# Fitting a nanobody to a protein-repair methyltransferase

A cysteine lies on a β-strand near the C-terminus of an alphaproteobacterial protein-L-isoaspartate O-methyltransferase, an enzyme that helps repair damaged proteins. Aliphatic side chains lie beside it, and arginines, lysines and glutamates surround the patch. This was the site for a nanobody, mutated in a run in which each mutant was built on the running best and compared with it. No experiment stands behind the structures or outcomes here; all are predictions.

Target sequence: MALDKAQSAPIPPNNHRAAPISDQDEERLKKLKMIMGLRKHGISTPQILKTMELIPREKFLAPSFAARAYEDRALPIECGQTVSQPYIVAYMSEQLELNDRLKVLEIGTGSGYQASILSKLSRRVYTMERYHTLHRMAEARFQALYLHNITAMTGDGLLGWPHQAPFDRIIVTAAAERIPRILIEQLKNDGIMILPLGPIGGDQRLLKVKKTSSGIKCKELCPVRFAHLVPGIAKQK

Starting nanobody: DVQLQASGGGSVQAGGSLRLSCVASQNNIGDYVVGWYRQVPGSQRERVALIILELPDYAGSVEGRFTISRDNAKNSIYLQMNNLKPEDSAVYYCRALGSQVYWGQGTQVTVSS

Modelled complex:
């Protein structure tokens, strides 16, 4: 008795299929709505869209927010921080121009969601978080999801990760008040850094910094709103 | 509190040139992203030219015709606009972005055909 489902099992004549949808089907529908929204807003890279569908965003949130995981908004996490809205995660990943040979540094691990997306699009991710609580929670999630190419550390993000430098890509997921030259120094030739710049609680813009053989190129991108980049290691939340 | 004073706008025929200036009231915008946006009535402000890490970043529509520069000793940002076209007509605003955001009051540029 091998009953494979079921919901579209050998097309009966259709008439009694008003059964309630399951929680798993409802969640899949929310995911599909998120992916459709990303496409509508211009995210076109197939590998990014597939990764956004694959990685379970709800696992990066408190249970009370799981039902809202796939809404296109930032959501609260521990230590007074947030996980970025899905569009911003996808857009920043697209701007990094990733491939599976690249070594990536993330400043601001947060929940670990952005790092998990990056791990499917690159060779290795190094991610740094100033809050020990966030670092440990993210690491547990990486282990539970079998993401073996992520290395996380509690540390001061403004100093980067010199022992693992240089990096092919750098992404900063907290707003800086000035462009962090120390991080640019840890970027390889032909490397790209993406960061928010602007005042705490005010108008911020994403910047893209690219090293080339002929010098550095910089471009201002879209408006954003991130929590600020704070020096040092947090003592306690 | 930084104030930005923009000047140098005016009327010019197509093909002509103008030089915009923006003077900051304080010396501490050296590490800011500075430059110019423009706006026509009914539209959002659009990027024209910025200086990021001492490097220019131009909108495609002005590249090759406009040159942005700064003089830190004079706390000034300049936009040299050559080969002006009627579609360059707008109010031009200078902006400084860093630990704060500052906008100038704007200066009108009108290019007649």
């Amino acid at each position: 008795m091998a009953l494979d489902k079921a919901q579209s099992a050998p097309i009966p004549p259709n008439n009694h299929r008003a059964a309630p949808i399951s929680d798993q089907d409802e969640e899949r529908l929310k995911k599909l709505k998120m992916i459709m929204g990303l496409r509508k807003h211009g995210i076109s890279t197939p590998q990014i869209l597939k990764t956004m569908e694959l990685i379970p965003r709800e696992k990066f949130l408190a249970p009370s927010f799981a039902a809202r995981a796939y809404e296109d908004r930032a959501l609260p996490i521990e230590c007074g921080q947030t996980v970025s809205q899905p569009y911003i995660v996808a857009y920043m990943s697209e701007q990094l121009e990733l491939n599976d040979r690249l070594k990536v540094l993330e400043i601001g691990t947060g929940s670990g969601y952005q790092a998990s997306i990056l791990s499917k699009l690159s060779r290795r991710v190094y991610t740094m978080e100033r809050y020990h609580t966030l670092h440990r929670m993210a690491e547990a999630r990486f282990q539970a999801l079998y993401l073996h190419n992520i290395t996380a550390m509690t540390g001061d993000g403004l100093l980067g990760w010199p022992h693992q430098a240089p990096f092919d890509r750098i992404i900063v997921t907290a707003a800086a008040e000035r462009i962090p030259r120390i991080l640019i120094e840890q970027l390889k030739n032909d490397g790209i850094m993406i960061l928010p710049l602007g005042p705490i609680g005010g108008d911020q813009r994403l910047l893209k910094v690219k090293k080339t053989s002929s010098g550095i190129k910089c471009k201002e991108l879209c408006p954003v709103r991130f929590a600020h980049l704070v020096p040092g290691i947090a003592k306690q939340k | 509190d930084v104030q930005l004073q923009a000047s140098g706008g005016g009327s010019v025929q197509a093909g002509g040139s103008l030089r915009l200036s923006c003077v900051a009231s304080q010396n501490n915008i050296g590490d800011y992203v500075v430059g110019w946006y423009r706006q026509v009535p009914g539209s959002q402000r659009e990027r024209v030219a910025l200086i990021i890490l001492e490097l220019p970043d131009y909108a495609g529509s002005v590249e090759g015709r406009f040159t942005i520069s700064r003089d830190n000793a004079k706390n000034s940002i300049y936009l040299q606009m050559n080969n002006l076209k009627p579609e360059d007509s707008a109010v031009y605003y200078c902006r400084a972005l860093g630990s704060q955001v500052y906008w100038g009051q704007g200066t009108q540029v009108t290019v007649s055909s």

Residues are numbered sequentially along each chain, without an antibody numbering scheme. In the starting model, the nanobody's CDR1 met target R178 and L197, its CDR2 lay along the strand bearing C218, and its CDR3 reached E177, P199, R205 and E220.

## R95Q

The R95Q mutant looked like a far worse binder than the starting design in the prediction. Nanobody R95, in CDR3, had formed a salt bridge with target E220, despite lying close to the like charge of target R205. With glutamine there, no reliable docking emerged. Glutamine is shorter and neutral, so the salt bridge was probably worth more than any relief from repulsion.

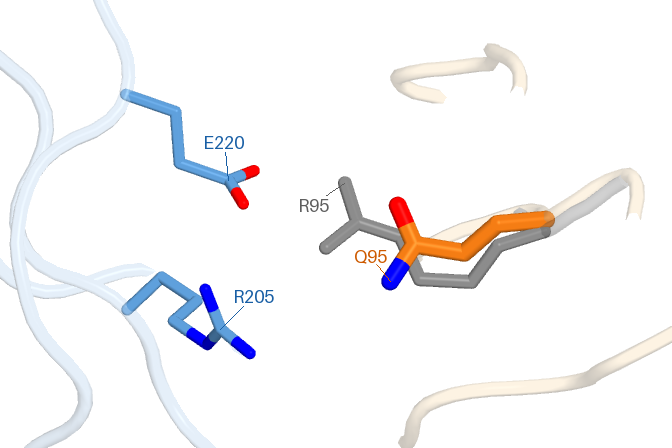
R95Q laid onto the earlier pose near target R205 and E220, with the old side chain gray, the new one orange and target residues blue. Only one of the repeated predictions is pictured each time, with dashes for its possible hydrogen bonds; the discussion ignores those that don't recur across predictions.

## L97F

The L97F substitution was predicted to reduce affinity sharply. CDR3 residue L97 had rested against target L197 and R205, whereas the phenylalanine mutant could not be placed with confidence. Both side chains are hydrophobic, which suggests a problem of shape: a broad, rigid ring may not fit where leucine did.

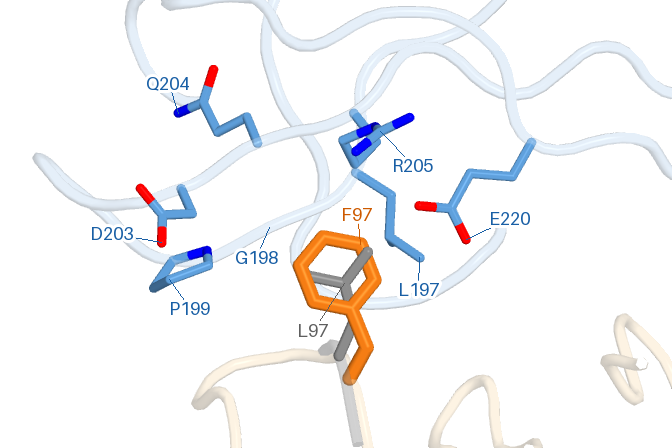
L97F among target residues including L197, P199, R205 and E220.

## N28Y, V33L and L50I

Following N28Y, V33L and L50I, the modelled complex was more stable. In CDR1, N28 had made no lasting contact, while Y28 formed a hydrogen bond involving backbone with target R178. L33 kept valine's contact with target L197 and also reached L207, as a longer aliphatic side chain might. In CDR2, L50 had lain against target E220, and I50 lay against C218, a more natural partner for a nonpolar group.

The whole pose shifted. Nanobody D31 gained packing against target R178 and a main-chain hydrogen bond with I179, and framework R47 bonded to the backbone of target C218. Nanobody Y37 lost its hydrogen bond to target R205, and I52 left target K219 and E220. No single mutation could be credited, and all three were carried forward in the new running best.

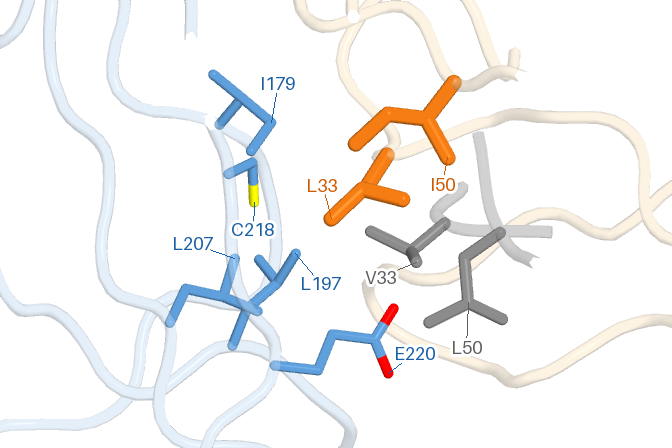
V33L and L50I with target I179, L197, L207, C218 and E220.

## Q100L

When Q100L was introduced, predicted binding held about steady. Glutamine at this CDR3 position only grazed target P199, and leucine did the same. With so little surface to bury, extra hydrophobicity apparently had nothing to offer. The running best kept Q100.

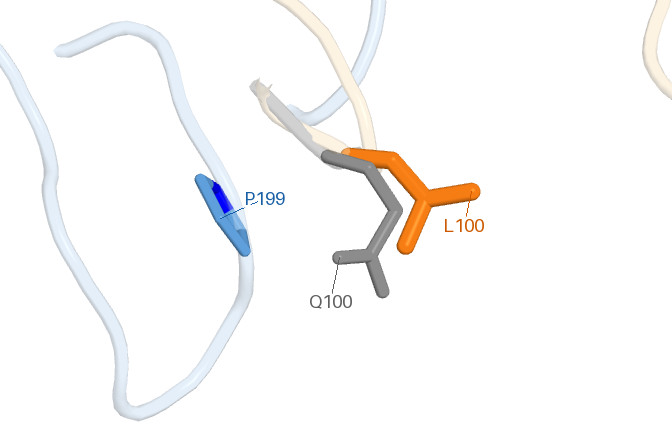
Q100L beside target P199.

## D31E, I50M and D57M

The mutant combining D31E, I50M and D57M was classed as strongly affinity-lowering in the calculation. E31 kept the salt bridge with target R178 but lost aspartate's packing there and the main-chain bond with I179. M50 left target C218 and merely brushed E220. In CDR2, D57 had packed against target I216 and K217, paired with the charge of K217 and hydrogen-bonded to the C218 backbone. M57 offered only packing, against K217 and C218.

The pose moved, and nanobody R47 lost its bond to target C218 while L55 came away from target G215 and I216. A loosened hold on this strand was a plausible cause, although the blame could not be divided among the mutations.

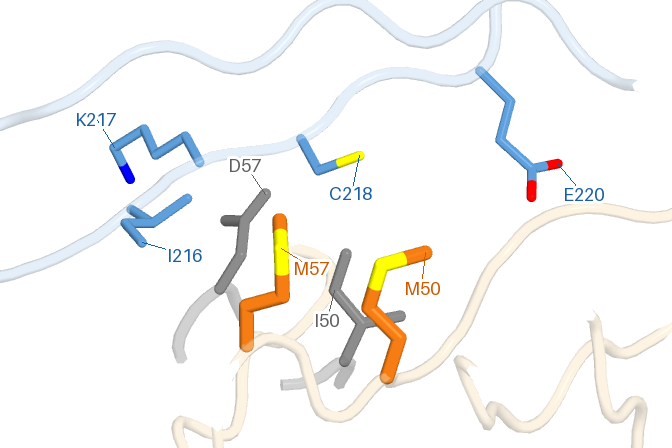
D57M and I50M with target I216, K217, C218 and E220.

## G98Q

According to the model, G98Q probably impaired recognition of the target severely. G98, in CDR3, had lightly touched target E177, G198 and P199, and the mutant found no dependable pose. Glycine needs almost no room and permits backbone angles that other residues resist, so glutamine may have crowded the target loops or distorted CDR3.

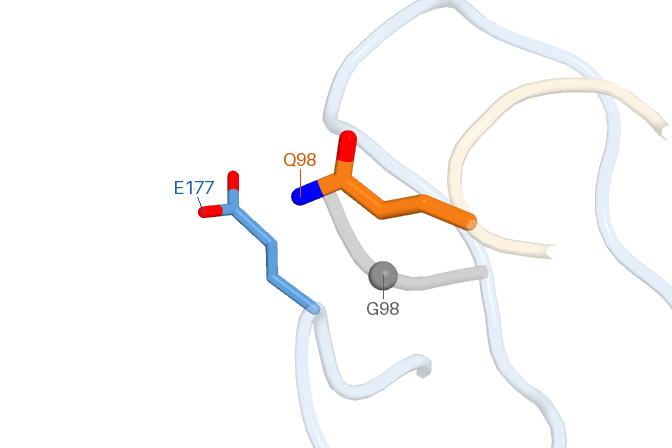
G98Q near target E177.

## D31I, Y32I and L55V

The D31I, Y32I and L55V mutant looked, in the prediction, like a far worse binder than the running best. Nanobody D31 had held target R178 and I179, Y32 had skimmed the same pair, and L55 in CDR2 had covered target G215 and I216. The mutant had no trustworthy docking. Isoleucine cannot replace a salt bridge and valine has less reach than leucine, but neither explanation was tested alone.

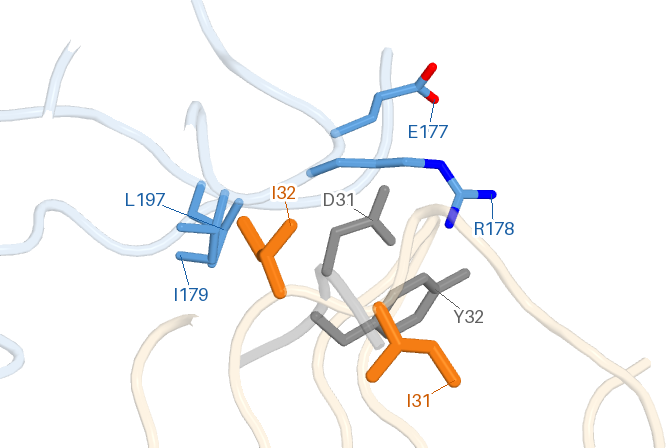
Y32I and D31I laid onto the earlier pose, with target E177, R178, I179 and L197.

## Y58D

The Y58D substitution greatly reduced computed affinity. Y58, in CDR2, had made only glancing contact with target K217, and D58 made equally faint contact with S214. The larger change was next door, where nanobody D57 lost its packing on target I216, its salt bridge with K217 and its bond to the C218 backbone. The tyrosine may have helped position D57, or a second adjacent carboxylate may have disturbed it.

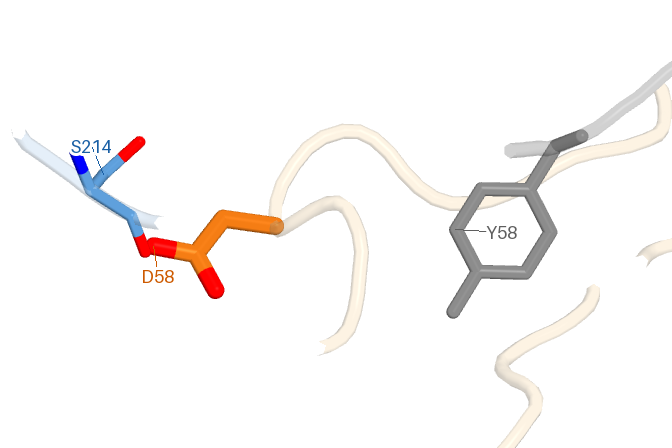
Y58D near target S214, with the old binder laid onto the new pose.

## Y32D, L33A and L53Q

After Y32D, L33A and L53Q, the complex was predicted to be much less stable. Nanobody Y32 had sat at the edge of target R178 and I179, L33 against L197 and L207, and L53 in CDR2 against I179 and R181. No convincing pose remained. Each mutation removed nonpolar surface, and their combined effect may have been to strip the cover from the target's hydrophobic patch.

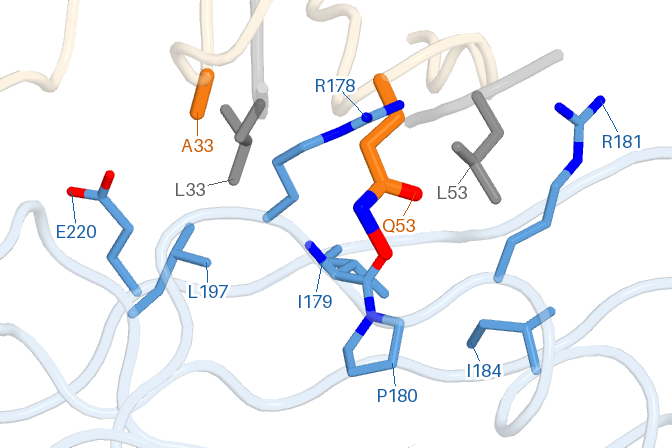
L53Q and L33A with target residues including I179, R181, I184 and L197.

## S99D

With S99D introduced, the model showed far looser binding. S99, in CDR3, had nestled against target E177 and shared a main-chain hydrogen bond with it. D99 lost both contacts and only brushed P199. The pose shifted too, taking nanobody L55 off target G215. Repulsion between the new aspartate and E177 was the simplest interpretation.

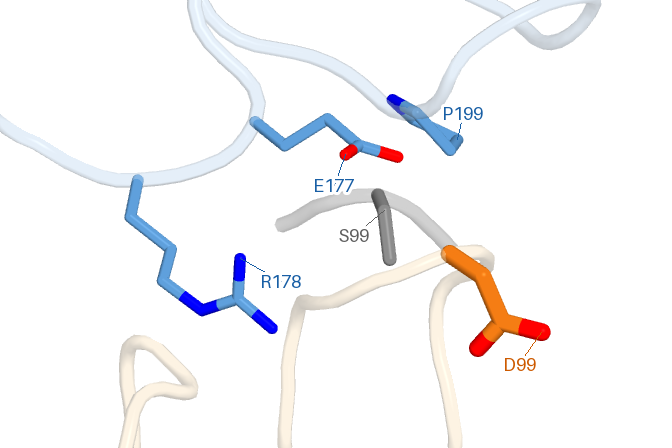
S99D with target E177, R178 and P199.

## V34L

The V34L mutant was classed as affinity-enhancing by the prediction. Neither valine nor leucine at this CDR1 position made steady contact with the target. The only new feature was that framework R70 came near target R181, an approach of like charges that would hardly help. The contacts therefore did not explain the gain, though altered packing inside the nanobody was one possibility. V34L joined the running best.

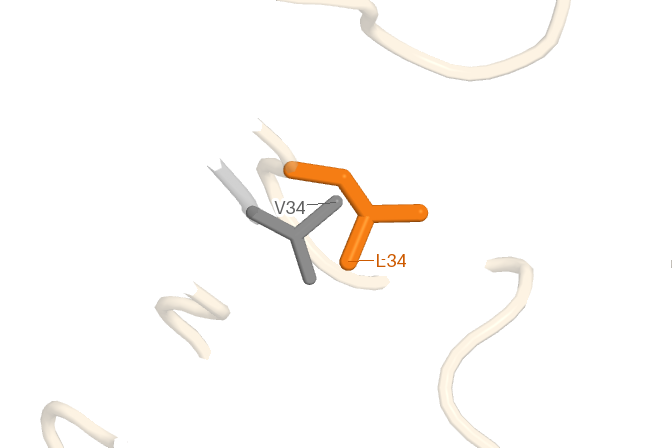
V34L, with no target residue close enough to be drawn.

## I50P, R95K and S99T

According to the model, I50P, R95K and S99T together probably did severe harm to recognition. Nanobody I50 had by now only touched target C218 lightly, R95 had paired with E220, and S99 had lain against E177. The mutant could not be docked with any certainty. Proline removes a backbone NH, lysine keeps the charge but changes its geometry, and threonine adds a branch. Any of these could have mattered, so the result did not establish whether lysine alone could replace R95.

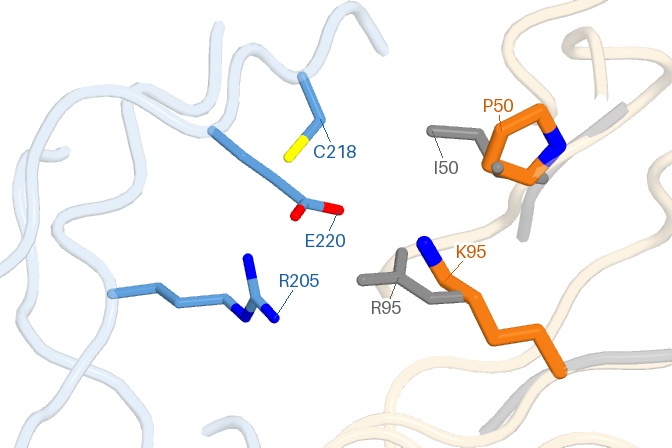
R95K and I50P laid onto the earlier pose, with target R205, C218 and E220.

## Q100G

The Q100G mutant looked like a better binder than the running best in the model. Nanobody Q100 had no persistent contact at this stage, and G100 just grazed target P199. Neighboring S99 even lost its main-chain bond with target E177, so the contacts gave no clear reason for the gain. Since leucine had earlier made little difference here, glycine's backbone freedom may have let CDR3 settle more comfortably. Q100G was carried forward.

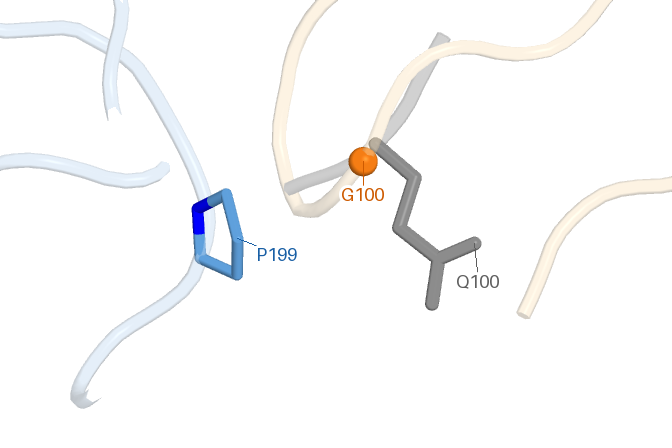
Q100G beside target P199.

## I52Y

The I52Y substitution was predicted to reduce affinity. I52, in CDR2, had fitted among target I179, V209, I216 and C218. Tyrosine lost V209 while keeping the others, and the pose shifted. Nanobody Y37 gained a hydrogen bond to target E220, I50 met K219 and L55 met K217. In exchange, nanobody Y28 and Y32 lost their contacts with target R178, and D31 lost its main-chain bond with I179. The larger ring seemed to have reseated the nanobody at the expense of CDR1, and I52 was retained.

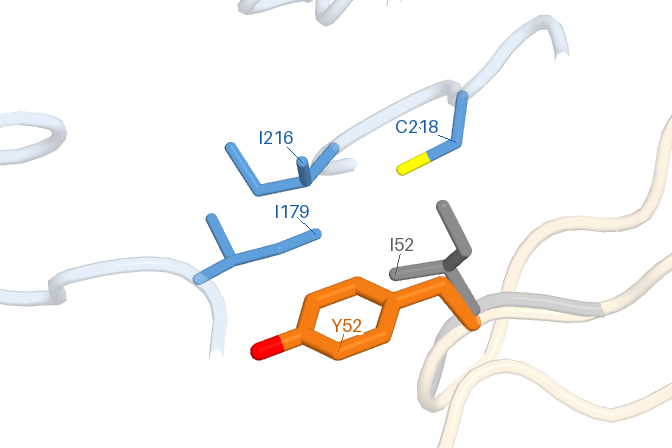
I52Y with target I179, I216 and C218, the old binder laid onto the new pose.

## The final design and what the target wants

The overall best carried N28Y, V33L, V34L, L50I and Q100G. It was predicted to bind far better than the starting nanobody, with a confidently modelled interface.

Final nanobody: DVQLQASGGGSVQAGGSLRLSCVASQNYIGDYLLGWYRQVPGSQRERVAIIILELPDYAGSVEGRFTISRDNAKNSIYLQMNNLKPEDSAVYYCRALGSGVYWGQGTQVTVSS

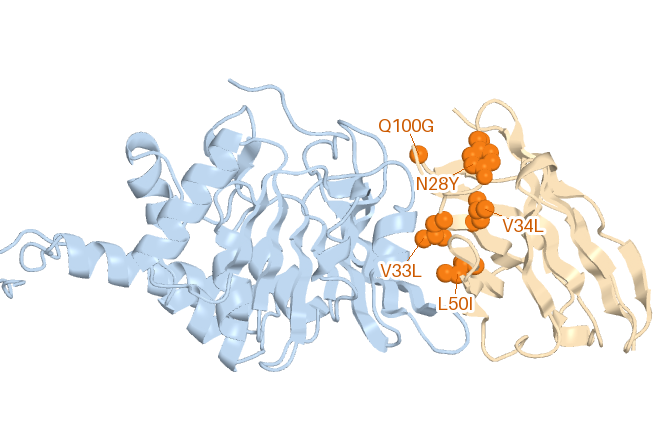
The final complex, with the target pale blue, the nanobody pale orange and the side chains that differ from the start as orange spheres.

The predictions favored aliphatic side chains over the target's hydrophobic center. Nanobody L33 covered target L207, I50 met C218, I52 fitted among I179, V209, I216 and C218, and L97 lay on L197 and R205. Nanobody L53 and L55 extended this cover to target I184 and G215. The aromatic replacements tried at 52 and 97 were disfavored.

Around that center, the favored design matched charges: nanobody D31 with target R178, E54 with R181, D57 with K217 and R95 with E220. Of these, only R95 was mutated alone, and E54 was never varied. Nanobody N27, Y28 and Y32 also gathered around target R178, while hydrogen bonds from nanobody D31, R47 and P56 engaged the target backbone at I179, C218 and I216.

Positions with little or no contact mattered too, with the predictions favoring leucine at nanobody position 34, tyrosine at 58, and a small, uncharged G98–S99–G100 stretch beside target E177 and P199. They argued against removing the positive charge at 95, adding bulk at 98, or placing aspartate at 58 or 99.